# Designing an antibody Fv against a bacterial Hsp20/alpha crystallin family protein

The target is a bacterial Hsp20/alpha crystallin family protein: MAEALDVDAMLQRFRDRSVAVKKRNLPPVAGPERTRLIQQAQLDFQDFAIVGDAEATLEDGILTLRVDLRPPDARGD

The starting Fv, numbered sequentially along each chain: VH: QVQLVQSGAEVKKPGASVKVSCKGSGYKFTNNFFHWVRQAPGQRLEWIGEIVAGATYKYYNQKFKGRVTLTVDISASTAYMELSSLRSEDTAVYYCARSKLLSLNGDRFDVWGQGTLVTVSS VL: DVVMTQSPLSLPVTPGEPASISCRSSQSLLNLFGNNLLNWYLQKPGQSPQLLIYGADNRASGVPDRFSGSGSGTDFTLKISRVEAEDVGVYYCMQSLFEPFTFGQGTKVEIK

Here is the predicted structure of the unmutated complex.
Amino acid sequence: MAEALDVDAMLQRFRDRSVAVKKRNLPPVAGPERTRLIQQAQLDFQDFAIVGDAEATLEDGILTLRVDLRPPDARGD
Amino acid sequence: QVQLVQSGAEVKKPGASVKVSCKGSGYKFTNNFFHWVRQAPGQRLEWIGEIVAGATYKYYNQKFKGRVTLTVDISASTAYMELSSLRSEDTAVYYCARSKLLSLNGDRFDVWGQGTLVTVSS
Amino acid sequence: DVVMTQSPLSLPVTPGEPASISCRSSQSLLNLFGNNLLNWYLQKPGQSPQLLIYGADNRASGVPDRFSGSGSGTDFTLKISRVEAEDVGVYYCMQSLFEPFTFGQGTKVEIK
């Protein structure tokens, strides 16, 4: 097959990564280093969860990811 | 509209198993936690475990580990809880609830099923 | 397991009067992102629980503004500024930081 990527499995991995970040403990550092680590964790969580929420298609080797980033209220979710 | 609809009441004998279904509608099923919570007569709510639709993650309350299995059928938009080796003290109303994975404010159970009464009697 | 302790366990109220429910956790509920993972639910007679407050102080969609939550760390409070007849039921706090998630004993609010 020309498309070897299992798109559903890829999305599952991103959802699992987002869960892993969400379940981490508070970092044991203080000051600016703590702030930076928390900000990085927040970005990791958002990036993984956003990709995990995508509607994905794979056609002729082109992967398309569509993600609705409207607020939940606007989506009726 | 966002809903969770559970299967009907069950009467079981000790030692049997029960499988309760929880069908979701009105939203994308993946990227959600599904939780199971029970309430024995006159007692507080008790969390059984959680599963993420579209991920591999599951967690079972140790109190039920070995007797409970949580599964999801994404194509049917349905979560399942199976409890085996039933005892009379498992008589309770069993609820499913969902929380969105994308929430940083914790697992707020914003949609609940109507509950399923499971009665275990000899 | 994190122990959640509510007080009072029974709260008879006169309609129109304020009500206050306390919830204490055996461990801090502050998560990685600086949020307190403490929710309040109301179970009206014969119904499923319904979410009132999440993250200690955020009202859920459709919840009247007479309900408010406060607190941080280990000590939390739910207040009803003016109790109405439709507010009767059992109120539960729940922590969702540490698995297994755990509920308080419940506070039964009833009209006297």

Every structure and every verdict on binding here comes from a prediction, not a measurement.

## 1. What do heavy T30Y/T56S and light F33N do to the starting design?

They bring a large predicted loss, so the starting design remains the template, the best design so far. In it, heavy T30 touches target R15, heavy T56 hydrogen-bonds to target D16, and light F33 rests on target A41 and Q42. The variant has no reliable pose to show which change matters.

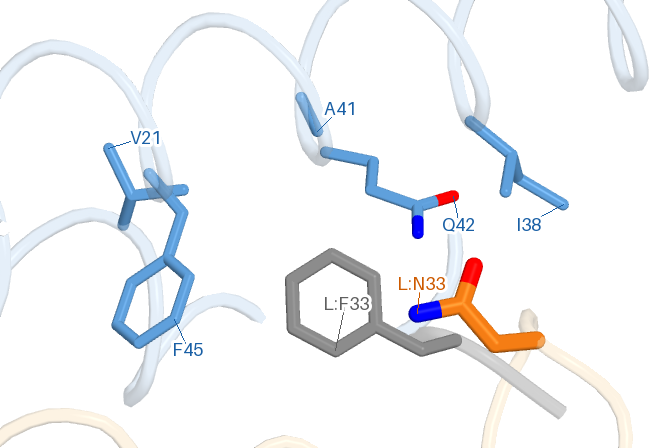
Light F33N overlaid on the template's pose near target A41 and Q42, with the old side chain gray, the new one orange and target residues blue. Each close-up shows one of several predicted models, with close polar atoms joined by dashes; the description keeps to bonds found in a majority of the models.

## 2. How do heavy E50Y/S103R and light F101I fare?

The variant badly underperforms in silico and cannot be placed with confidence. Heavy E50Y removes an acid that pairs with target K23, while heavy S103R adds positive charge where the backbone binds target K22. Both plausibly suit these lysines poorly.

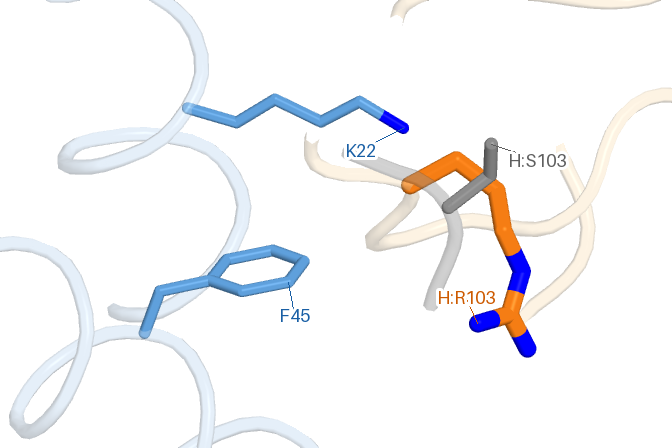
Heavy S103R overlaid on the template's pose near target K22 and F45.

## 3. What follows from heavy G54D/Y57A and light F101Q?

The predicted effect is strongly negative, and the pose is uncertain. In the template, the heavy G54 backbone bonds to target R15, and heavy Y57 covers target V19 and K23. Alanine probably cannot replace that ring, though its effect is not isolated.

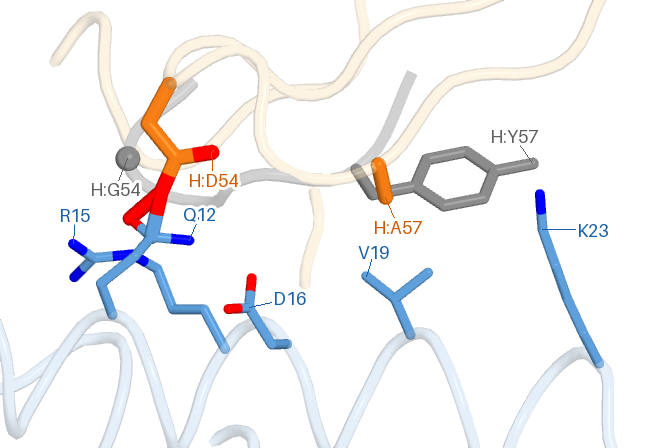
Heavy G54D/Y57A with target R15, D16, V19 and K23.

## 4. What if heavy F33Y accompanies light F33N?

This is a far poorer predicted binder, with no dependable pose. The template's heavy F33 lies against target V19 and K23. Light F33N recurs from variant 1, hinting that a small amide is an inadequate cover for target A41 and Q42.

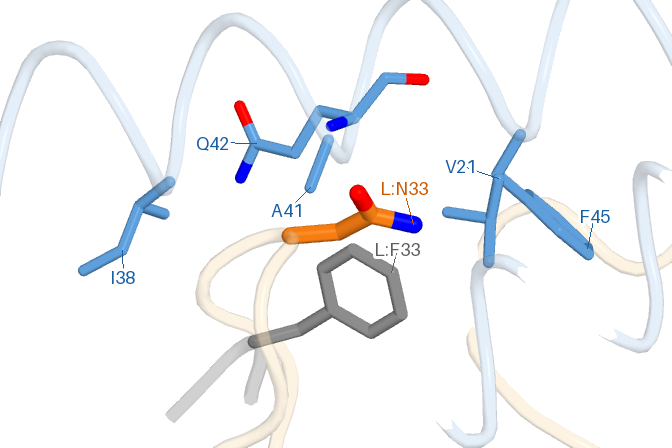
Light F33N with target V21, A41, Q42 and F45.

## 5. Where does heavy N31M/F33Y/L102F lead?

It yields a predicted gain and becomes the template. Heavy N31 packed only against target D53, whereas methionine also reaches R15, A49 and G52. Heavy F102 adds target F45 and I50 to the leucine's contact with A49.

Wider nonpolar coverage of this helix may outweigh the costs: heavy Y33 only grazes the target, and salt bridges from heavy E50 to target K23 and heavy D107 to target K22 disappear.

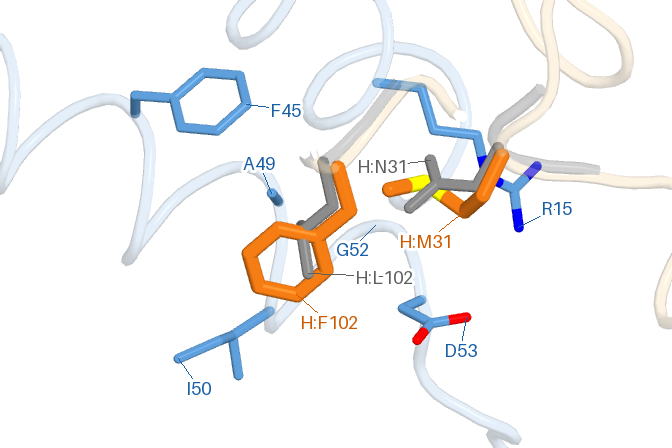
Heavy N31M/L102F with target R15, F45, A49, I50 and D53.

## 6. What about heavy S103W with light E99W?

The pair is predicted to be highly deleterious, and no credible pose emerges. Light E99W removes the template's remaining salt bridge to target K23, while tryptophan at heavy 103 may crowd the backbone bond to target K22.

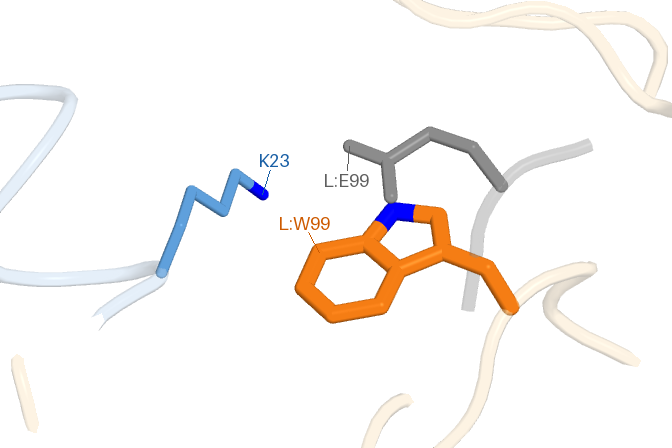
Light E99W with target K23.

## 7. How does heavy K28R/M31F compare?

A large predicted loss results. In the template, heavy K28 pairs with target D53 and E55, and heavy M31 also touches D53. Both replacements are bulkier, but without a trustworthy pose the cause stays open.

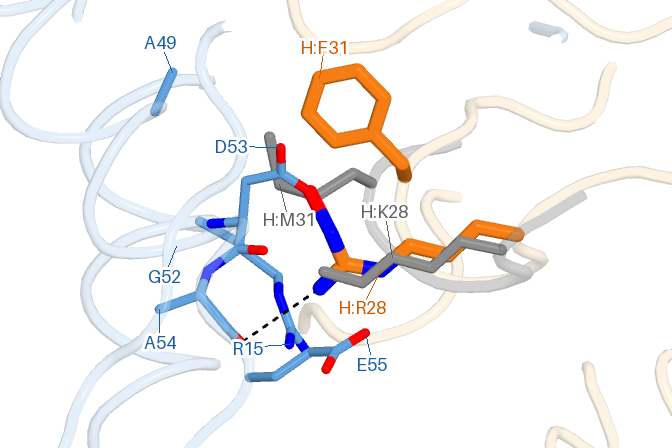
Heavy K28R/M31F with target R15, A49, D53 and E55.

## 8. What comes of heavy M31F/L104F and light L32I?

The variant underperforms in silico. Both phenylalanines keep their predecessors' partners, and light I32 trades target I38 for R24 and A41. Elsewhere, heavy T30 and L101 lose target R15, and heavy K28 loses target E55, suggesting that the rings displace their neighbours.

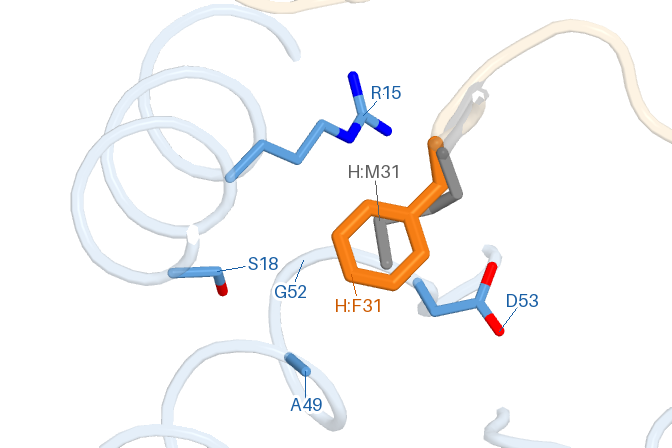
Heavy M31F with target R15, A49, G52 and D53.

## 9. What is the effect of heavy M31R/L101I/L104M?

It makes a much poorer predicted binder. Heavy R31 forms a salt bridge with target D53, but heavy K28 loses its own bonds to that residue. The arginine also sits near target R15, where repulsion is likely. Heavy I101 exchanges target R15 and S18 for V19, and heavy M104 adds target Q46.

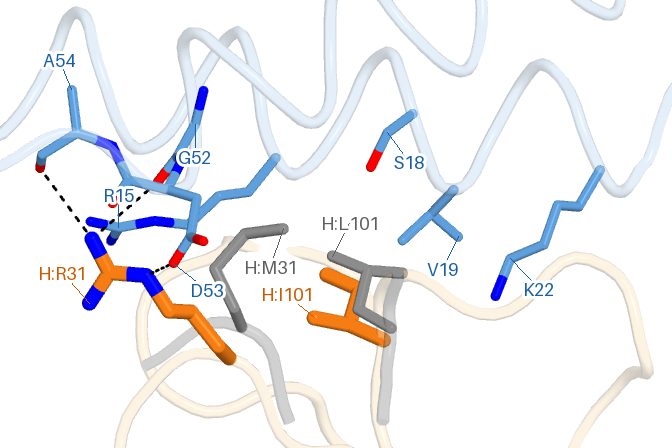
Heavy M31R/L101I with target R15, V19, K22 and D53.

## 10. How does heavy K28N/A53Q/G54L turn out?

The predicted effect is sharply negative, with no well-defined pose. Asparagine cannot keep the salt bridges of heavy K28 to target D53 and E55, and larger residues at heavy 53 and 54 may obstruct the backbone's approach to target R15.

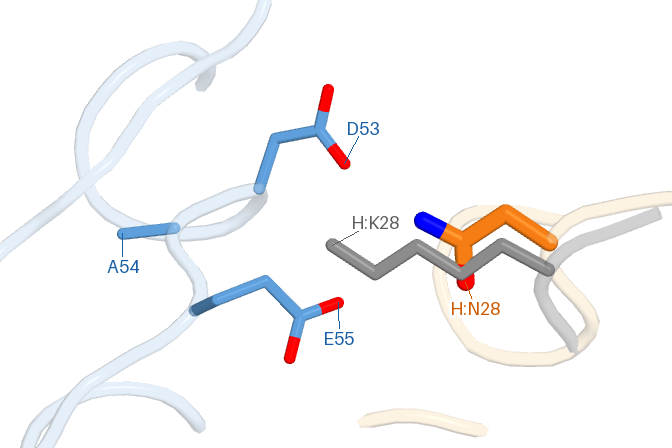
Heavy K28N overlaid on the template's pose near target D53 and E55.

## 11. What happens with heavy K28R/Y33F/S103D?

This variant outperforms the template in silico and replaces it. The restored heavy F33 lies against target V19, K22 and K23, and heavy E50 regains its salt bridge to K23. Heavy D103 keeps the backbone bond to target K22; its charge may suit that lysine, although no salt bridge appears.

Heavy R28 holds target D53 but loses E55 and approaches the like-charged R15, so it may be merely tolerated.

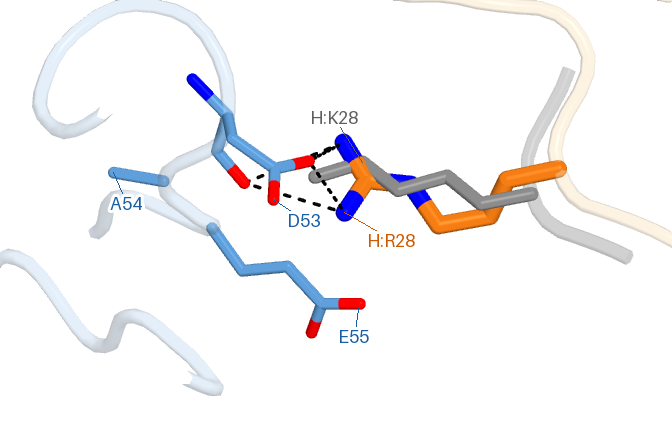
Heavy K28R with target D53, A54 and E55.

## 12. What does light L32I/L97V change?

The pair is predicted to be beneficial and is carried into the template. Light I32 keeps target L26 and A41 while exchanging P27 and I38 for R24. Light F33 gains target V21 and K22, and heavy F102 recovers target F45, lost in variant 11.

The benefit may come through these aromatics. Light V97 makes no lasting target contact, yet light L32I also appeared in the poorer variant 8, so neither earns sole credit.

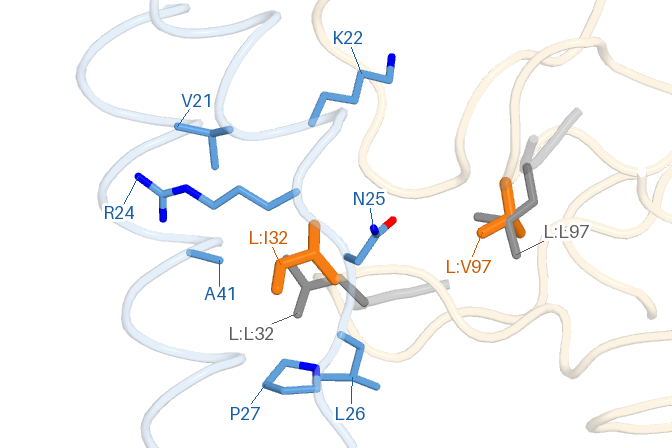
Light L32I/L97V with target R24, L26, P27 and A41.

## 13. How do heavy G54T/G106M and light F101W perform?

They cause a large predicted loss. The backbone bonds from heavy G54 to target R15 and heavy G106 to target K22 both vanish, and neither heavy M106 nor light W101 finds a steady partner. Glycine may be what lets these loops approach so closely.

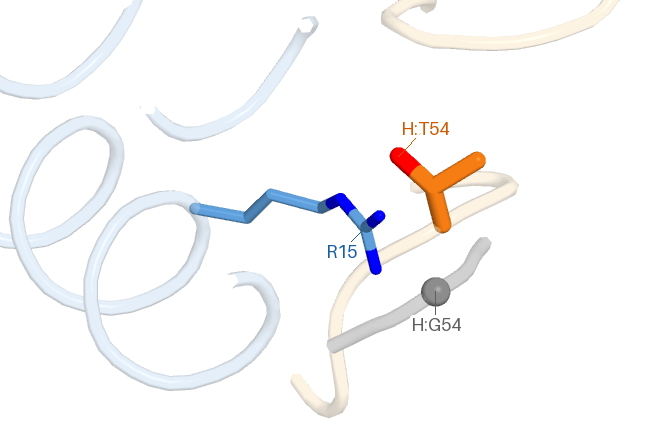
Heavy G54T with target R15.

## 14. What does heavy A55Q/G106E bring?

It is predicted to be strongly deleterious. Heavy Q55 gains a hydrogen bond to target Q12, but heavy E106 only rests against target K22, without glycine's backbone bond or a salt bridge. Heavy T30 and M31 also lose target R15 and A49, respectively, suggesting a wider shift in fit.

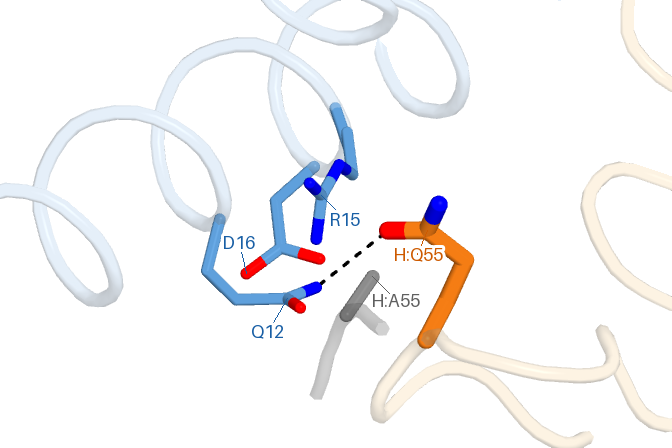
Heavy A55Q with target Q12, R15 and D16.

## 15. Where does heavy F33L/T56P/D103R stand?

It underperforms severely in silico, leaving the pose unresolved. Proline lacks the backbone NH and hydroxyl that heavy T56 can offer target D16. Heavy F33L removes the ring from target V19 and K23, and heavy R103 may repel target K22, as in variant 2.

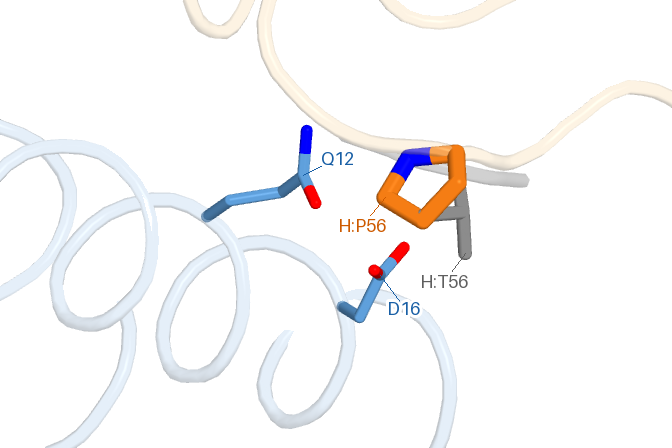
Heavy T56P overlaid on the template's pose near target Q12 and D16.

## 16. How does the template respond to heavy M31I/L104G?

The result is a far poorer predicted binder. Heavy I31 only brushes target D53, giving up methionine's reach to R15, A49 and G52, and heavy G104 scarcely meets target F45. New salt bridges from heavy D107 to target K22 and K23 apparently cannot repay the lost packing.

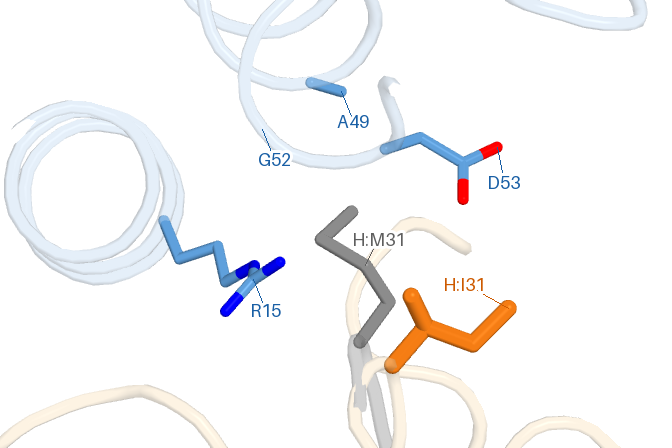
Heavy M31I with target R15, A49, G52 and D53.

## 17. What results from heavy G54E/L101Y/L104T?

The predicted loss is large. Heavy Y101 and T104 retain the leucines' partners, but heavy E54 loses the backbone bond to target R15 despite its complementary charge. Heavy T30 loses target R15 and heavy M31 loses target A49, as in variant 13, which casts suspicion on replacing the glycine.

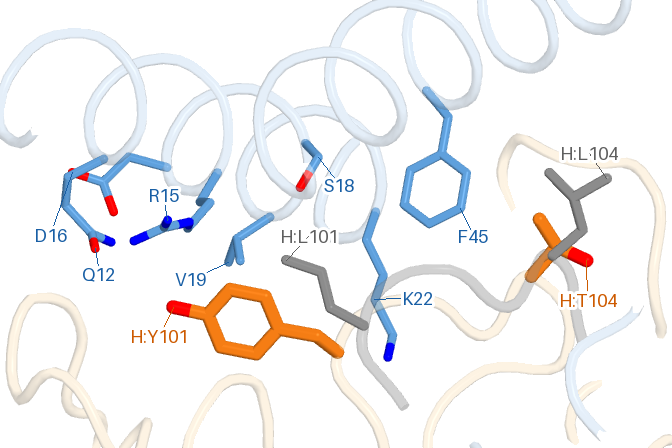
Heavy L101Y/L104T with target R15, V19, K22 and F45.

## What the predictions favor

The best design is variant 12, a far better predicted binder than the start, carrying heavy K28R/N31M/L102F/S103D and light L32I/L97V: VH: QVQLVQSGAEVKKPGASVKVSCKGSGYRFTMNFFHWVRQAPGQRLEWIGEIVAGATYKYYNQKFKGRVTLTVDISASTAYMELSSLRSEDTAVYYCARSKLFDLNGDRFDVWGQGTLVTVSS VL: DVVMTQSPLSLPVTPGEPASISCRSSQSLLNIFGNNLLNWYLQKPGQSPQLLIYGADNRASGVPDRFSGSGSGTDFTLKISRVEAEDVGVYYCMQSVFEPFTFGQGTKVEIK

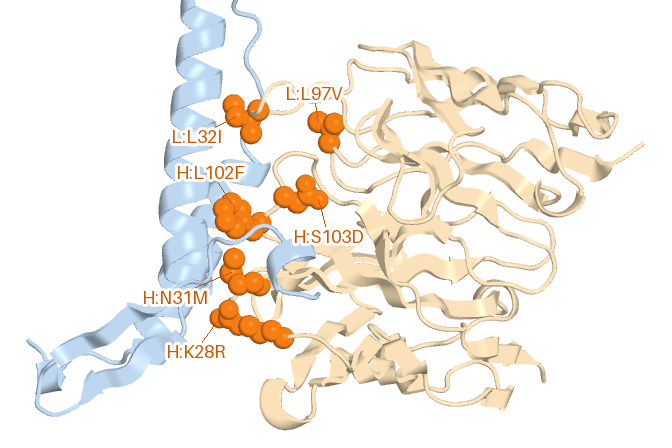
The final complex, with the target pale blue, the binder pale orange and side chains that differ from the start as orange spheres.

Because substitutions always come in groups, preferences at single positions are inferences. Along the target helix from A41 to D53, the predictions favor broad nonpolar coverage: flexible methionine at heavy 31, phenylalanine at heavy 102 and light 33, and leucine at heavy 104. Phenylalanine at heavy 33 and tyrosine at heavy 57 cover target V19 and K23, while an aliphatic residue at light 32 meets target L26.

They also favor a basic residue at heavy 28 for target D53, and acids at heavy 50 and light 99 for target K23. Much of the remaining recognition uses backbone: heavy G54 bonds to target R15, heavy T56 and Y57 to target D16, and heavy K100, L101, D103 and G106 to target K22.

The predictions argue against replacing the glycines at heavy 54 and 106, placing arginine at heavy 31 or 103 near the target's positive charges, and giving up established packing or backbone bonds for an extra polar contact.